# Designing a minibinder for holo-[acyl-carrier-protein] synthase

How does a small protein fit a surface where oily rings lie among charged side chains? It has to cover the nonpolar patches while leaving charged groups with water or a suitable partner. This site on holo-[acyl-carrier-protein] synthase from Malacoplasma iowae poses that problem for a 93-residue minibinder.

Target sequence: MKYTCGVDIVLNDRFKTYDIKKVKFILTENEYLEYLKKDDLYKPIFLAGRWAAKEAIFKAISKSSNKTISKNIEIVNDNDGKPICTNINNVSVSISHEKKYTIAFAIYEHNN

Starting binder: QKARYRAFNSSFGGSDNPFGPPYYRDENDELSEQFYDFLDFLRDMGEITQDDKDLVIEYLTENPDEDEEIDIAGYSLFAAREIIKRFIRRLRQ

In silico complex, binder last:
Amino acid sequence: MKYTCGVDIVLNDRFKTYDIKKVKFILTENEYLEYLKKDDLYKPIFLAGRWAAKEAIFKAISKSSNKTISKNIEIVNDNDGKPICTNINNVSVSISHEKKYTIAFAIYEHNN
Amino acid sequence: QKARYRAFNSSFGGSDNPFGPPYYRDENDELSEQFYDFLDFLRDMGEITQDDKDLVIEYLTENPDEDEEIDIAGYSLFAAREIIKRFIRRLRQ
């Protein structure tokens, strides 16, 4: 059984834009629908979380292989609020927020 | 060549912007507005410099029939970023 990991940390303030075109570069359609429901105060924090998680996942997968991820990574919260990557198998991700920072960590399991 | 394919939009209403990285040219074979926006996004995120953006735009404007290397539509954001960065490195050599 072989694992690789990735981590990313970002400032929430980097995501204070309301430019919908740029938000759509980061988010899938399902994530965008969730983003629209957030209060304006929390929109940058949501974006930071999705960016950091996707960056961590990309690092975990790309450093373990030369493969490029061919589709947008999608993360949806389960009923307990746990972030789940819905469209790449064998990925586990965690997101944490502290003050002005967001950090995400991802583990990719190579056995499947 | 797939890189020349503009993003479909519905000119008859509603949001027409696809999610994820854009087609880099439009129906007139000009650089698409969404591609300029994507380069702005990468610059604003600190992934490329303004000089990098200017170089890409200048090259692609002067060479309209070249380089499927930057066909980024259909890729993840992060794969598309790496494609753009690799392209910039080649242009600077």

Every structure here is computed, and the binding outcomes come from those models rather than from measurements. All replacements are in the binder. Each design is built on and compared with the current lead, initially the starting binder.

## Design 1: P22N + E47A

Both positions are in loops: P22 rests on target F25, and E47 lies near the like charge of target E55. In your view, is the pair a gain or a loss for predicted binding?

Prediction: Seemingly a loss. Neither new residue holds a steady contact. The pose shifts, and binder F12 takes over from F19 against target K24 and E29. Losing the proline's packing may outweigh any relief of repulsion.

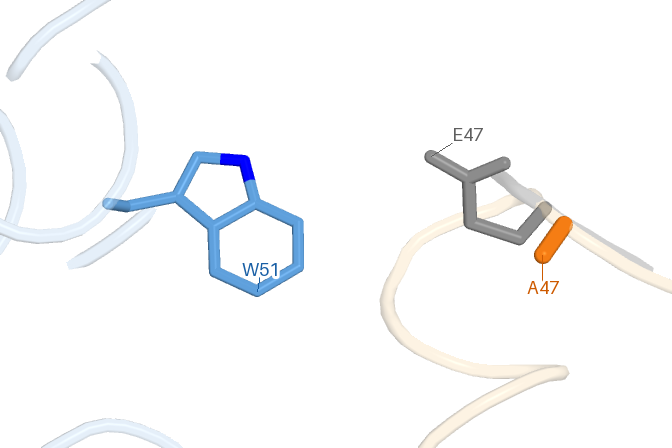
E47A near target W51, with the old side chain in gray, the new one in orange and target residues in blue. Only one of the repeated predictions is pictured each time, with dashes for its possible hydrogen bonds; some don't hold up in repeat predictions, and the text doesn't count them.

## Design 2: D37Y

D37, in helix 1, forms a salt bridge with target K21 and touches F25. Is modelled binding diminished in the D37Y variant?

Prediction: Yes, diminished. Tyrosine lies against target K21 and F25 and hydrogen-bonds to D19, which apparently does not repay the lost charge pair.

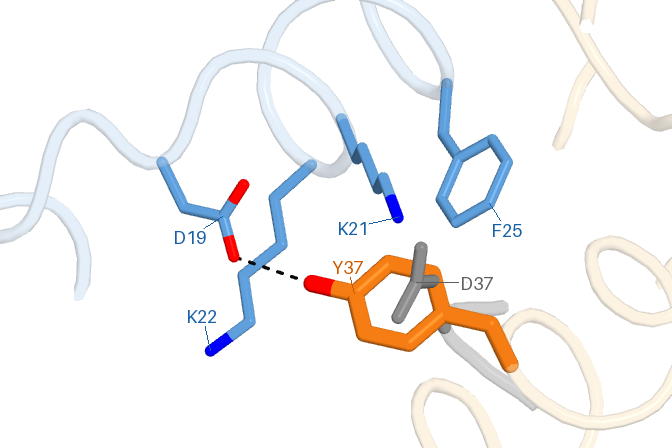
D37Y with target D19, K21, K22 and F25.

## Design 3: A79D

A79, in helix 3, only grazes target F58, T68 and I69. Does A79D reduce predicted binding?

Prediction: No, it increases it greatly. Aspartate fits against all three and hydrogen-bonds to target S62 and the I69 backbone. Binder G74 and S76 also gain backbone hydrogen bonds with target K71 and I69, respectively. The carboxylate probably anchors this target loop in a way a methyl group cannot. This design becomes the current lead.

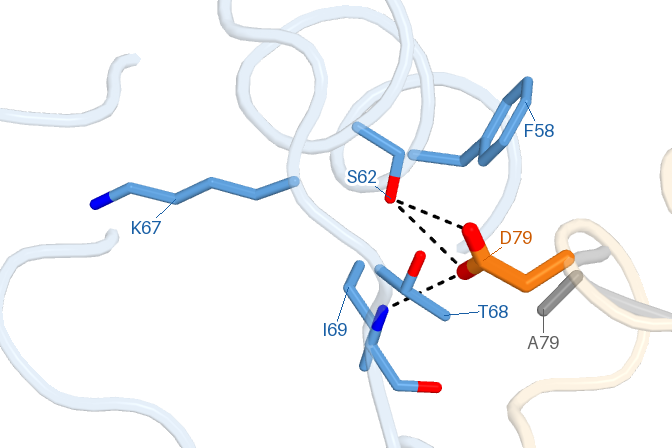
A79D with target F58, S62, K67, T68 and I69.

## Design 4: F41W

F41, in helix 1, nestles among target Y18, K22, F25, I26 and W51. Would you call F41W a gain or a loss for modelled binding?

Prediction: Seemingly a large loss. Tryptophan keeps these contacts except Y18. Its larger ring system may fit the pocket poorly.

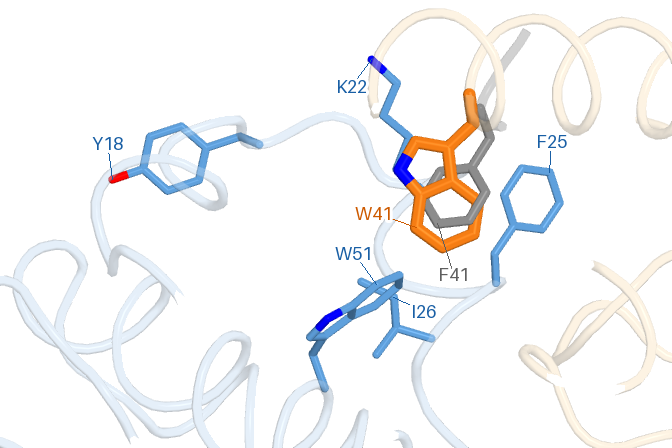
F41W with target Y18, K22, F25, I26 and W51.

## Design 5: F78D

F78, in helix 3, lies against target W51, K54, E55 and F58. Is predicted binding diminished in the F78D variant?

Prediction: Yes, greatly. Aspartate packs only against target F58, and binder L77 loses target I26. Removing a ring while placing a negative charge beside target E55 is the likely cost.

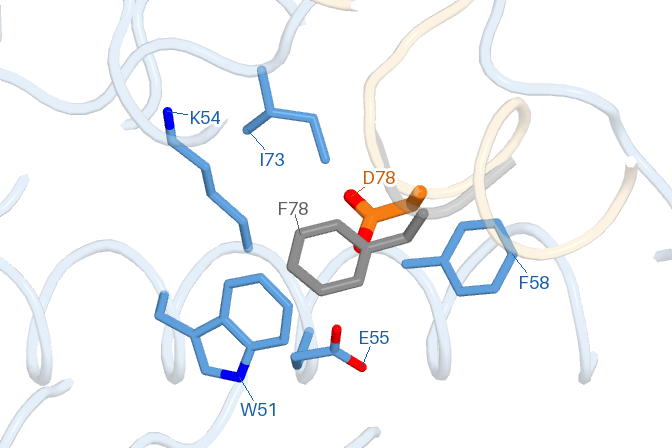
F78D with target W51, K54, E55, F58 and I73.

## Design 6: N17D + F38L

Loop residue N17 touches target K24, while F38 in helix 1 meets target F25. Does the pair reduce modelled binding?

Prediction: Yes, it reduces it. Leucine still reaches target F25, but aspartate finds no lasting partner, and binder E47 sits close to target E55. Either replacement could be responsible.

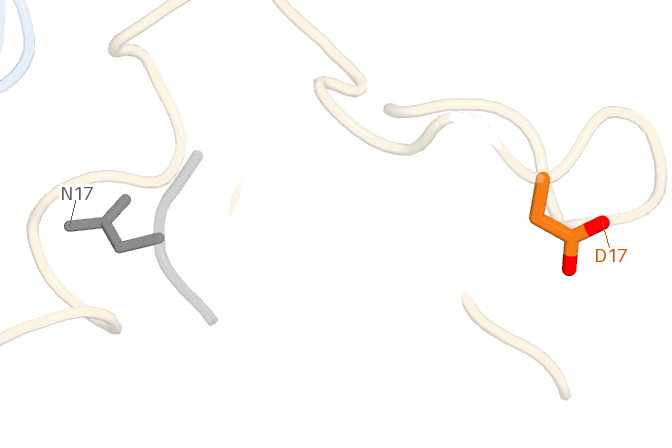
N17D, with the old binder overlaid on the new pose and no target residue near enough to draw.

## Design 7: S76H + F78Y

Loop residue S76 makes backbone hydrogen bonds with target I69 and K71, and F78 covers target W51, K54, E55 and F58. Is this pair a gain or a loss for predicted binding?

Prediction: Seemingly a large loss. Tyrosine keeps the ring's contacts and adds hydrogen bonds to target E55 and the W51 backbone. Histidine touches target I69, N72 and I73, but the backbone bonds from binder positions 76 and 74 disappear. Disrupted loop pairing is a plausible cause, though tyrosine may contribute.

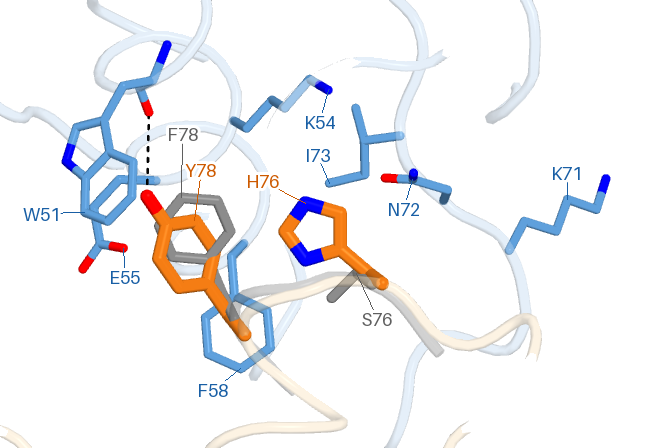
S76H + F78Y with target W51, K54, E55, F58, K71, N72 and I73.

## Design 8: G20I + F41S

Loop residue G20 shares a backbone hydrogen bond with target K24, and F41 occupies the pocket by target F25 and W51. Is modelled binding diminished in this variant?

Prediction: Yes, greatly. No reliable arrangement of the complex emerges. Serine could leave the pocket empty, and isoleucine could strain the loop.

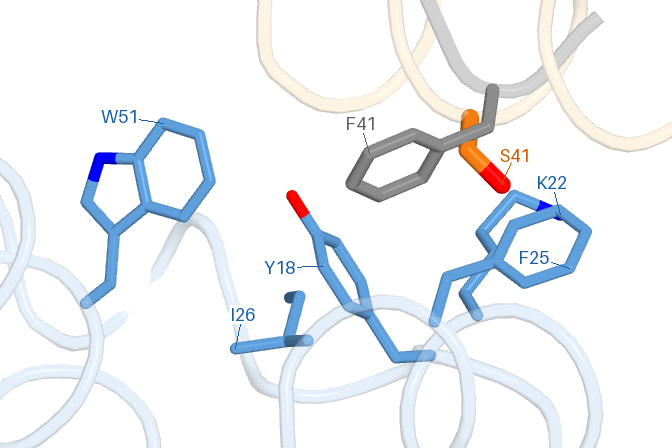
F41S with target Y18, K22, F25, I26 and W51.

## Design 9: D37W + F78D

D37 pairs with target K21, and F78 spans target W51 and F58. Does D37W + F78D reduce predicted binding?

Prediction: Yes, sharply. The binder's placement becomes uncertain. F78D alone is already very costly, so little can be concluded about the tryptophan.

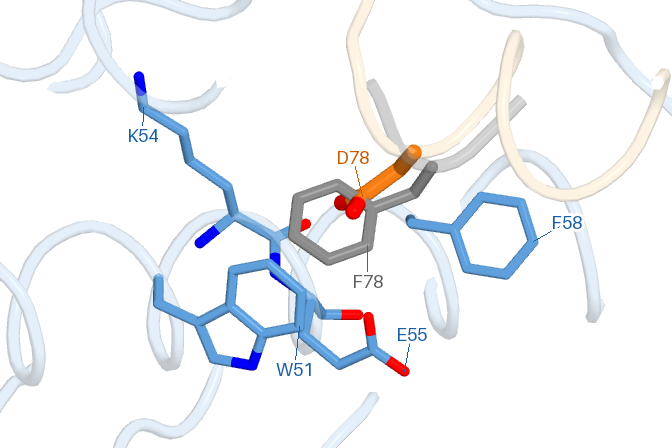
F78D by target W51, K54, E55 and F58, with the variant overlaid on the earlier pose.

## Design 10: D37A

D37 touches target F25 and K21, forming a salt bridge with the lysine. Do you expect a gain or a loss in binding from D37A?

Prediction: Seemingly a large loss. Alanine retains only target F25. Together with D37Y, this suggests that the negative charge matters here.

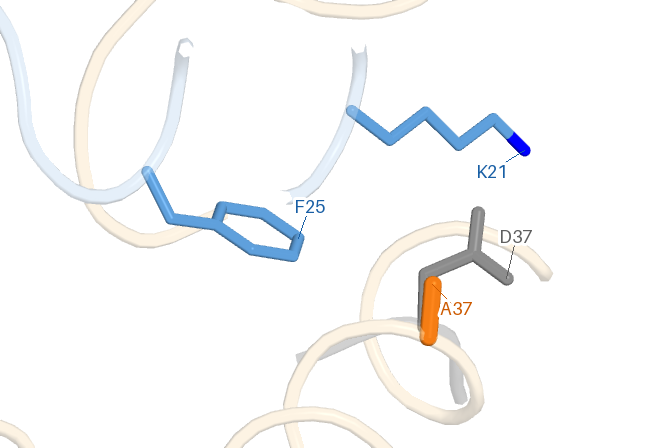
D37A with target K21 and F25.

## Design 11: M45D + T61S

M45, in helix 1, leans on target R14, Y18 and W51, while T61 in helix 2 has no stable target contact. Is predicted binding diminished in this variant?

Prediction: No; it is enhanced. Aspartate forms a salt bridge with target R14 and a hydrogen bond with Y18, while serine still has no steady partner. The polar pairing offers a likely explanation, although neither replacement is tested alone. Both carry forward in the new lead.

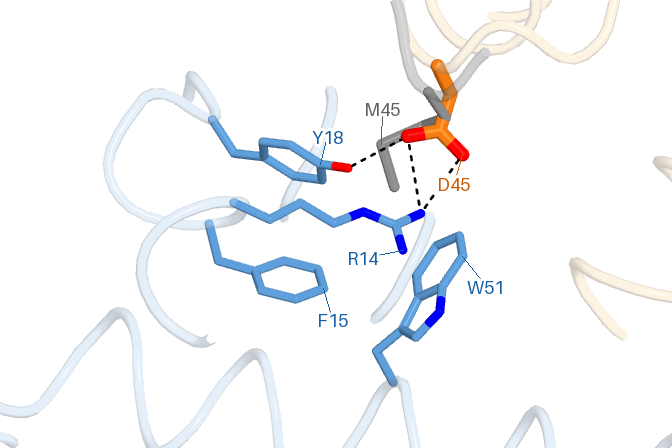
M45D with target R14, F15, Y18 and W51.

## Design 12: G20N + R81K

G20 hydrogen-bonds to the backbone of target K24, and R81 in helix 3 forms a salt bridge with target E55. Does the pair reduce modelled binding?

Prediction: Yes, greatly. Asparagine bonds to target N72 instead, lysine merely brushes target W51, and binder F41 loses target I26. Lysine keeps the charge but may lack arginine's reach. Either lost bond could matter.

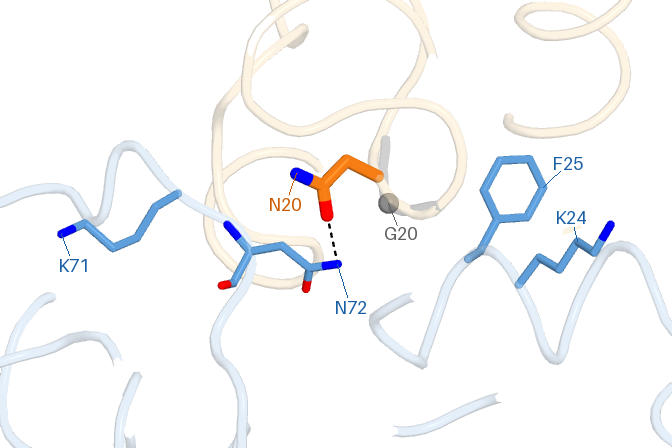
G20N with target K24, F25, K71 and N72.

## Design 13: Q34D + D79S

Q34, in helix 1, skims target F25, while D79 touches target F58, T68 and I69 and hydrogen-bonds to S62 and the I69 backbone. Is the pair a gain or a loss for predicted binding?

Prediction: Seemingly a loss. Position 34 remains marginal. Serine keeps only the bond to target I69, and binder G74 loses its bond with target K71. This fits an anchoring role for D79, though Q34D may share the cost.

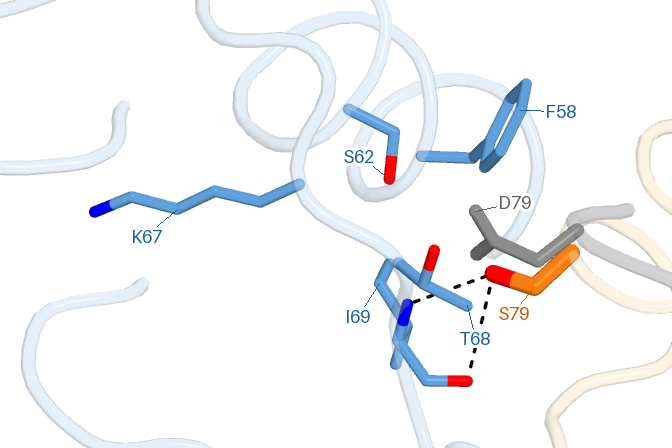
D79S with target F58, S62, K67, T68 and I69.

## Design 14: F19H

Loop residue F19 lies across target K24, L27, T28, E29 and Y32. Is modelled binding diminished in the F19H variant?

Prediction: Yes, diminished. Histidine keeps the same neighbors and adds a hydrogen bond to the backbone of target L27. The contacts alone do not explain the loss, but the patch may prefer a less polar ring.

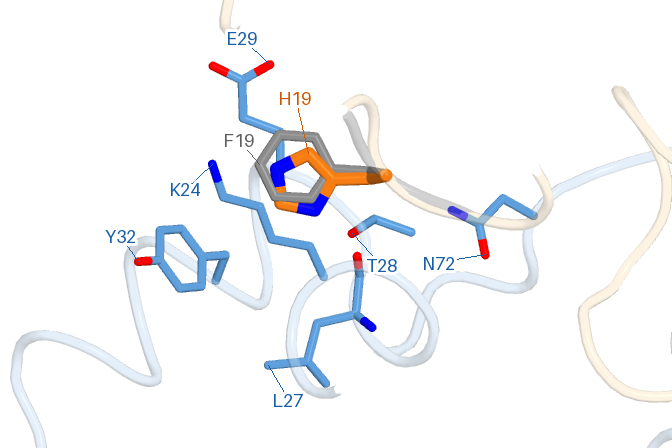
F19H with target K24, L27, T28, E29, Y32 and N72.

## Design 15: D37N + F78I

D37 supplies the charge opposite target K21, and F78 the ring against target W51 and F58. Does the pair reduce predicted binding?

Prediction: Yes, severely. The model offers no dependable pose. Asparagine lacks the charge and isoleucine the flat ring, and either could account for this.

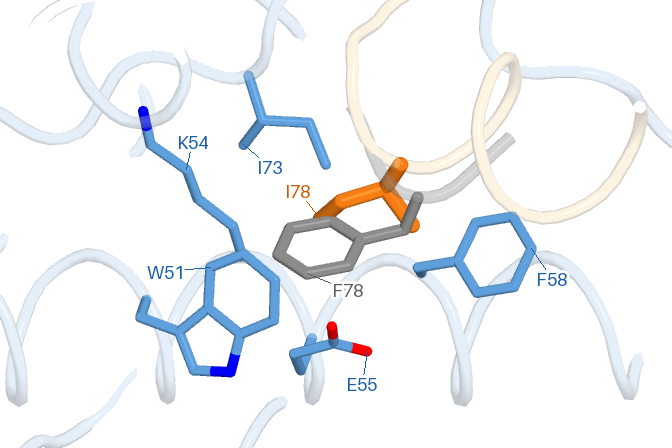
F78I with target W51, K54, E55, F58 and I73.

## Design 16: P18F + F41T

Loop residue P18 hardly reaches target K24, whereas F41 is surrounded by target Y18, K22, F25, I26 and W51. Would you expect a gain or a loss in binding?

Prediction: Seemingly a large loss. The binder cannot be placed with confidence. Threonine may underfill the pocket, though removing the proline could also unsettle the loop.

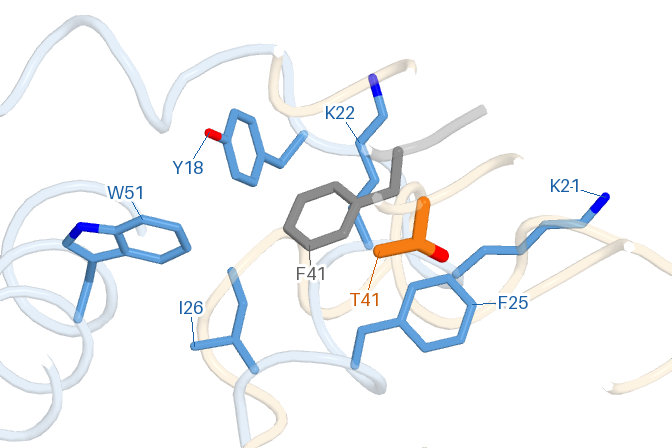
F41T by target Y18, K21, K22, F25, I26 and W51, with the variant overlaid on the earlier pose.

## Design 17: F41Y

F41 reaches target I26 and W51 as well as Y18, K22 and F25. Is predicted binding diminished when F41Y adds a hydroxyl?

Prediction: Yes, greatly. Tyrosine loses target I26 and W51, perhaps because its hydroxyl suits these nonpolar neighbors poorly. As with tryptophan, being aromatic seems insufficient.

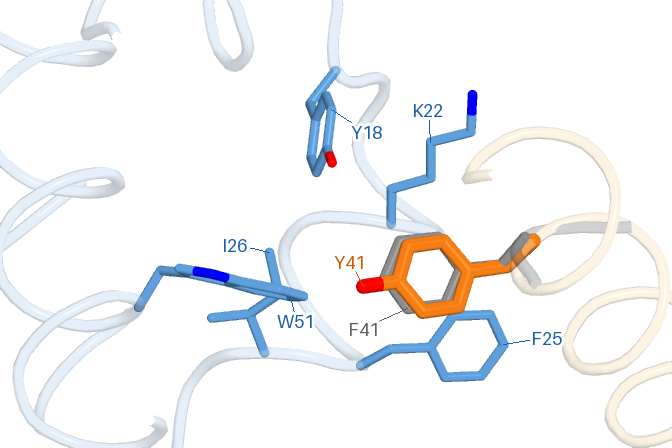
F41Y with target Y18, K22, F25, I26 and W51.

## Design 18: G74T

Loop residue G74 makes a backbone hydrogen bond with target K71. Does G74T reduce modelled binding?

Prediction: No, binding holds about level. Threonine keeps the bond, which needs only main-chain atoms. With no clear gain, the lead retains glycine.

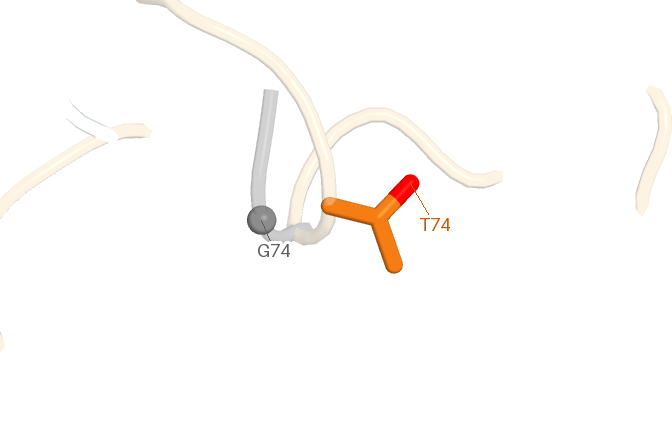
G74T, with no target residue near enough to draw.

## What the predictions favor

The best overall is design 11, carrying M45D + T61S + A79D. Its modelled interface is confident, and its predicted binding is far better than the starting binder's.

Final binder: QKARYRAFNSSFGGSDNPFGPPYYRDENDELSEQFYDFLDFLRDDGEITQDDKDLVIEYLSENPDEDEEIDIAGYSLFDAREIIKRFIRRLRQ

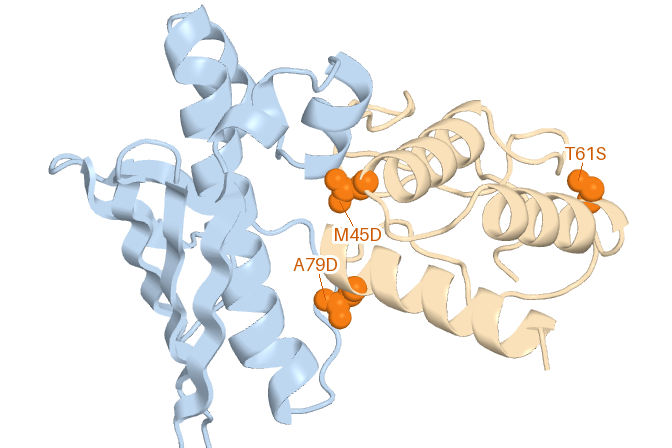
The final complex, with the target pale blue, the binder pale orange and side chains that differ from the start as orange spheres.

The predictions favor phenylalanine at three binder positions: 41 against target F25, I26 and W51; 78 against target W51 and F58; and 19 beside target L27 and Y32. Avoid tryptophan or tyrosine at 41, aspartate at 78 and histidine at 19.

Around these rings, they favor short acidic side chains with specific partners. Binder D79 bonds to target S62 and the I69 backbone, and D37 pairs with target K21. Binder D45 facing target R14 and R81 facing target E55 also look useful, though that evidence comes from paired replacements.

Finally, the models favor preserving the backbone bonds from binder G20, G74 and S76 to target K24, K71 and I69, with threonine tolerated at 74. Avoid trading a fitted ring or a salt bridge for an extra hydrogen bond, since those trades lower predicted binding here.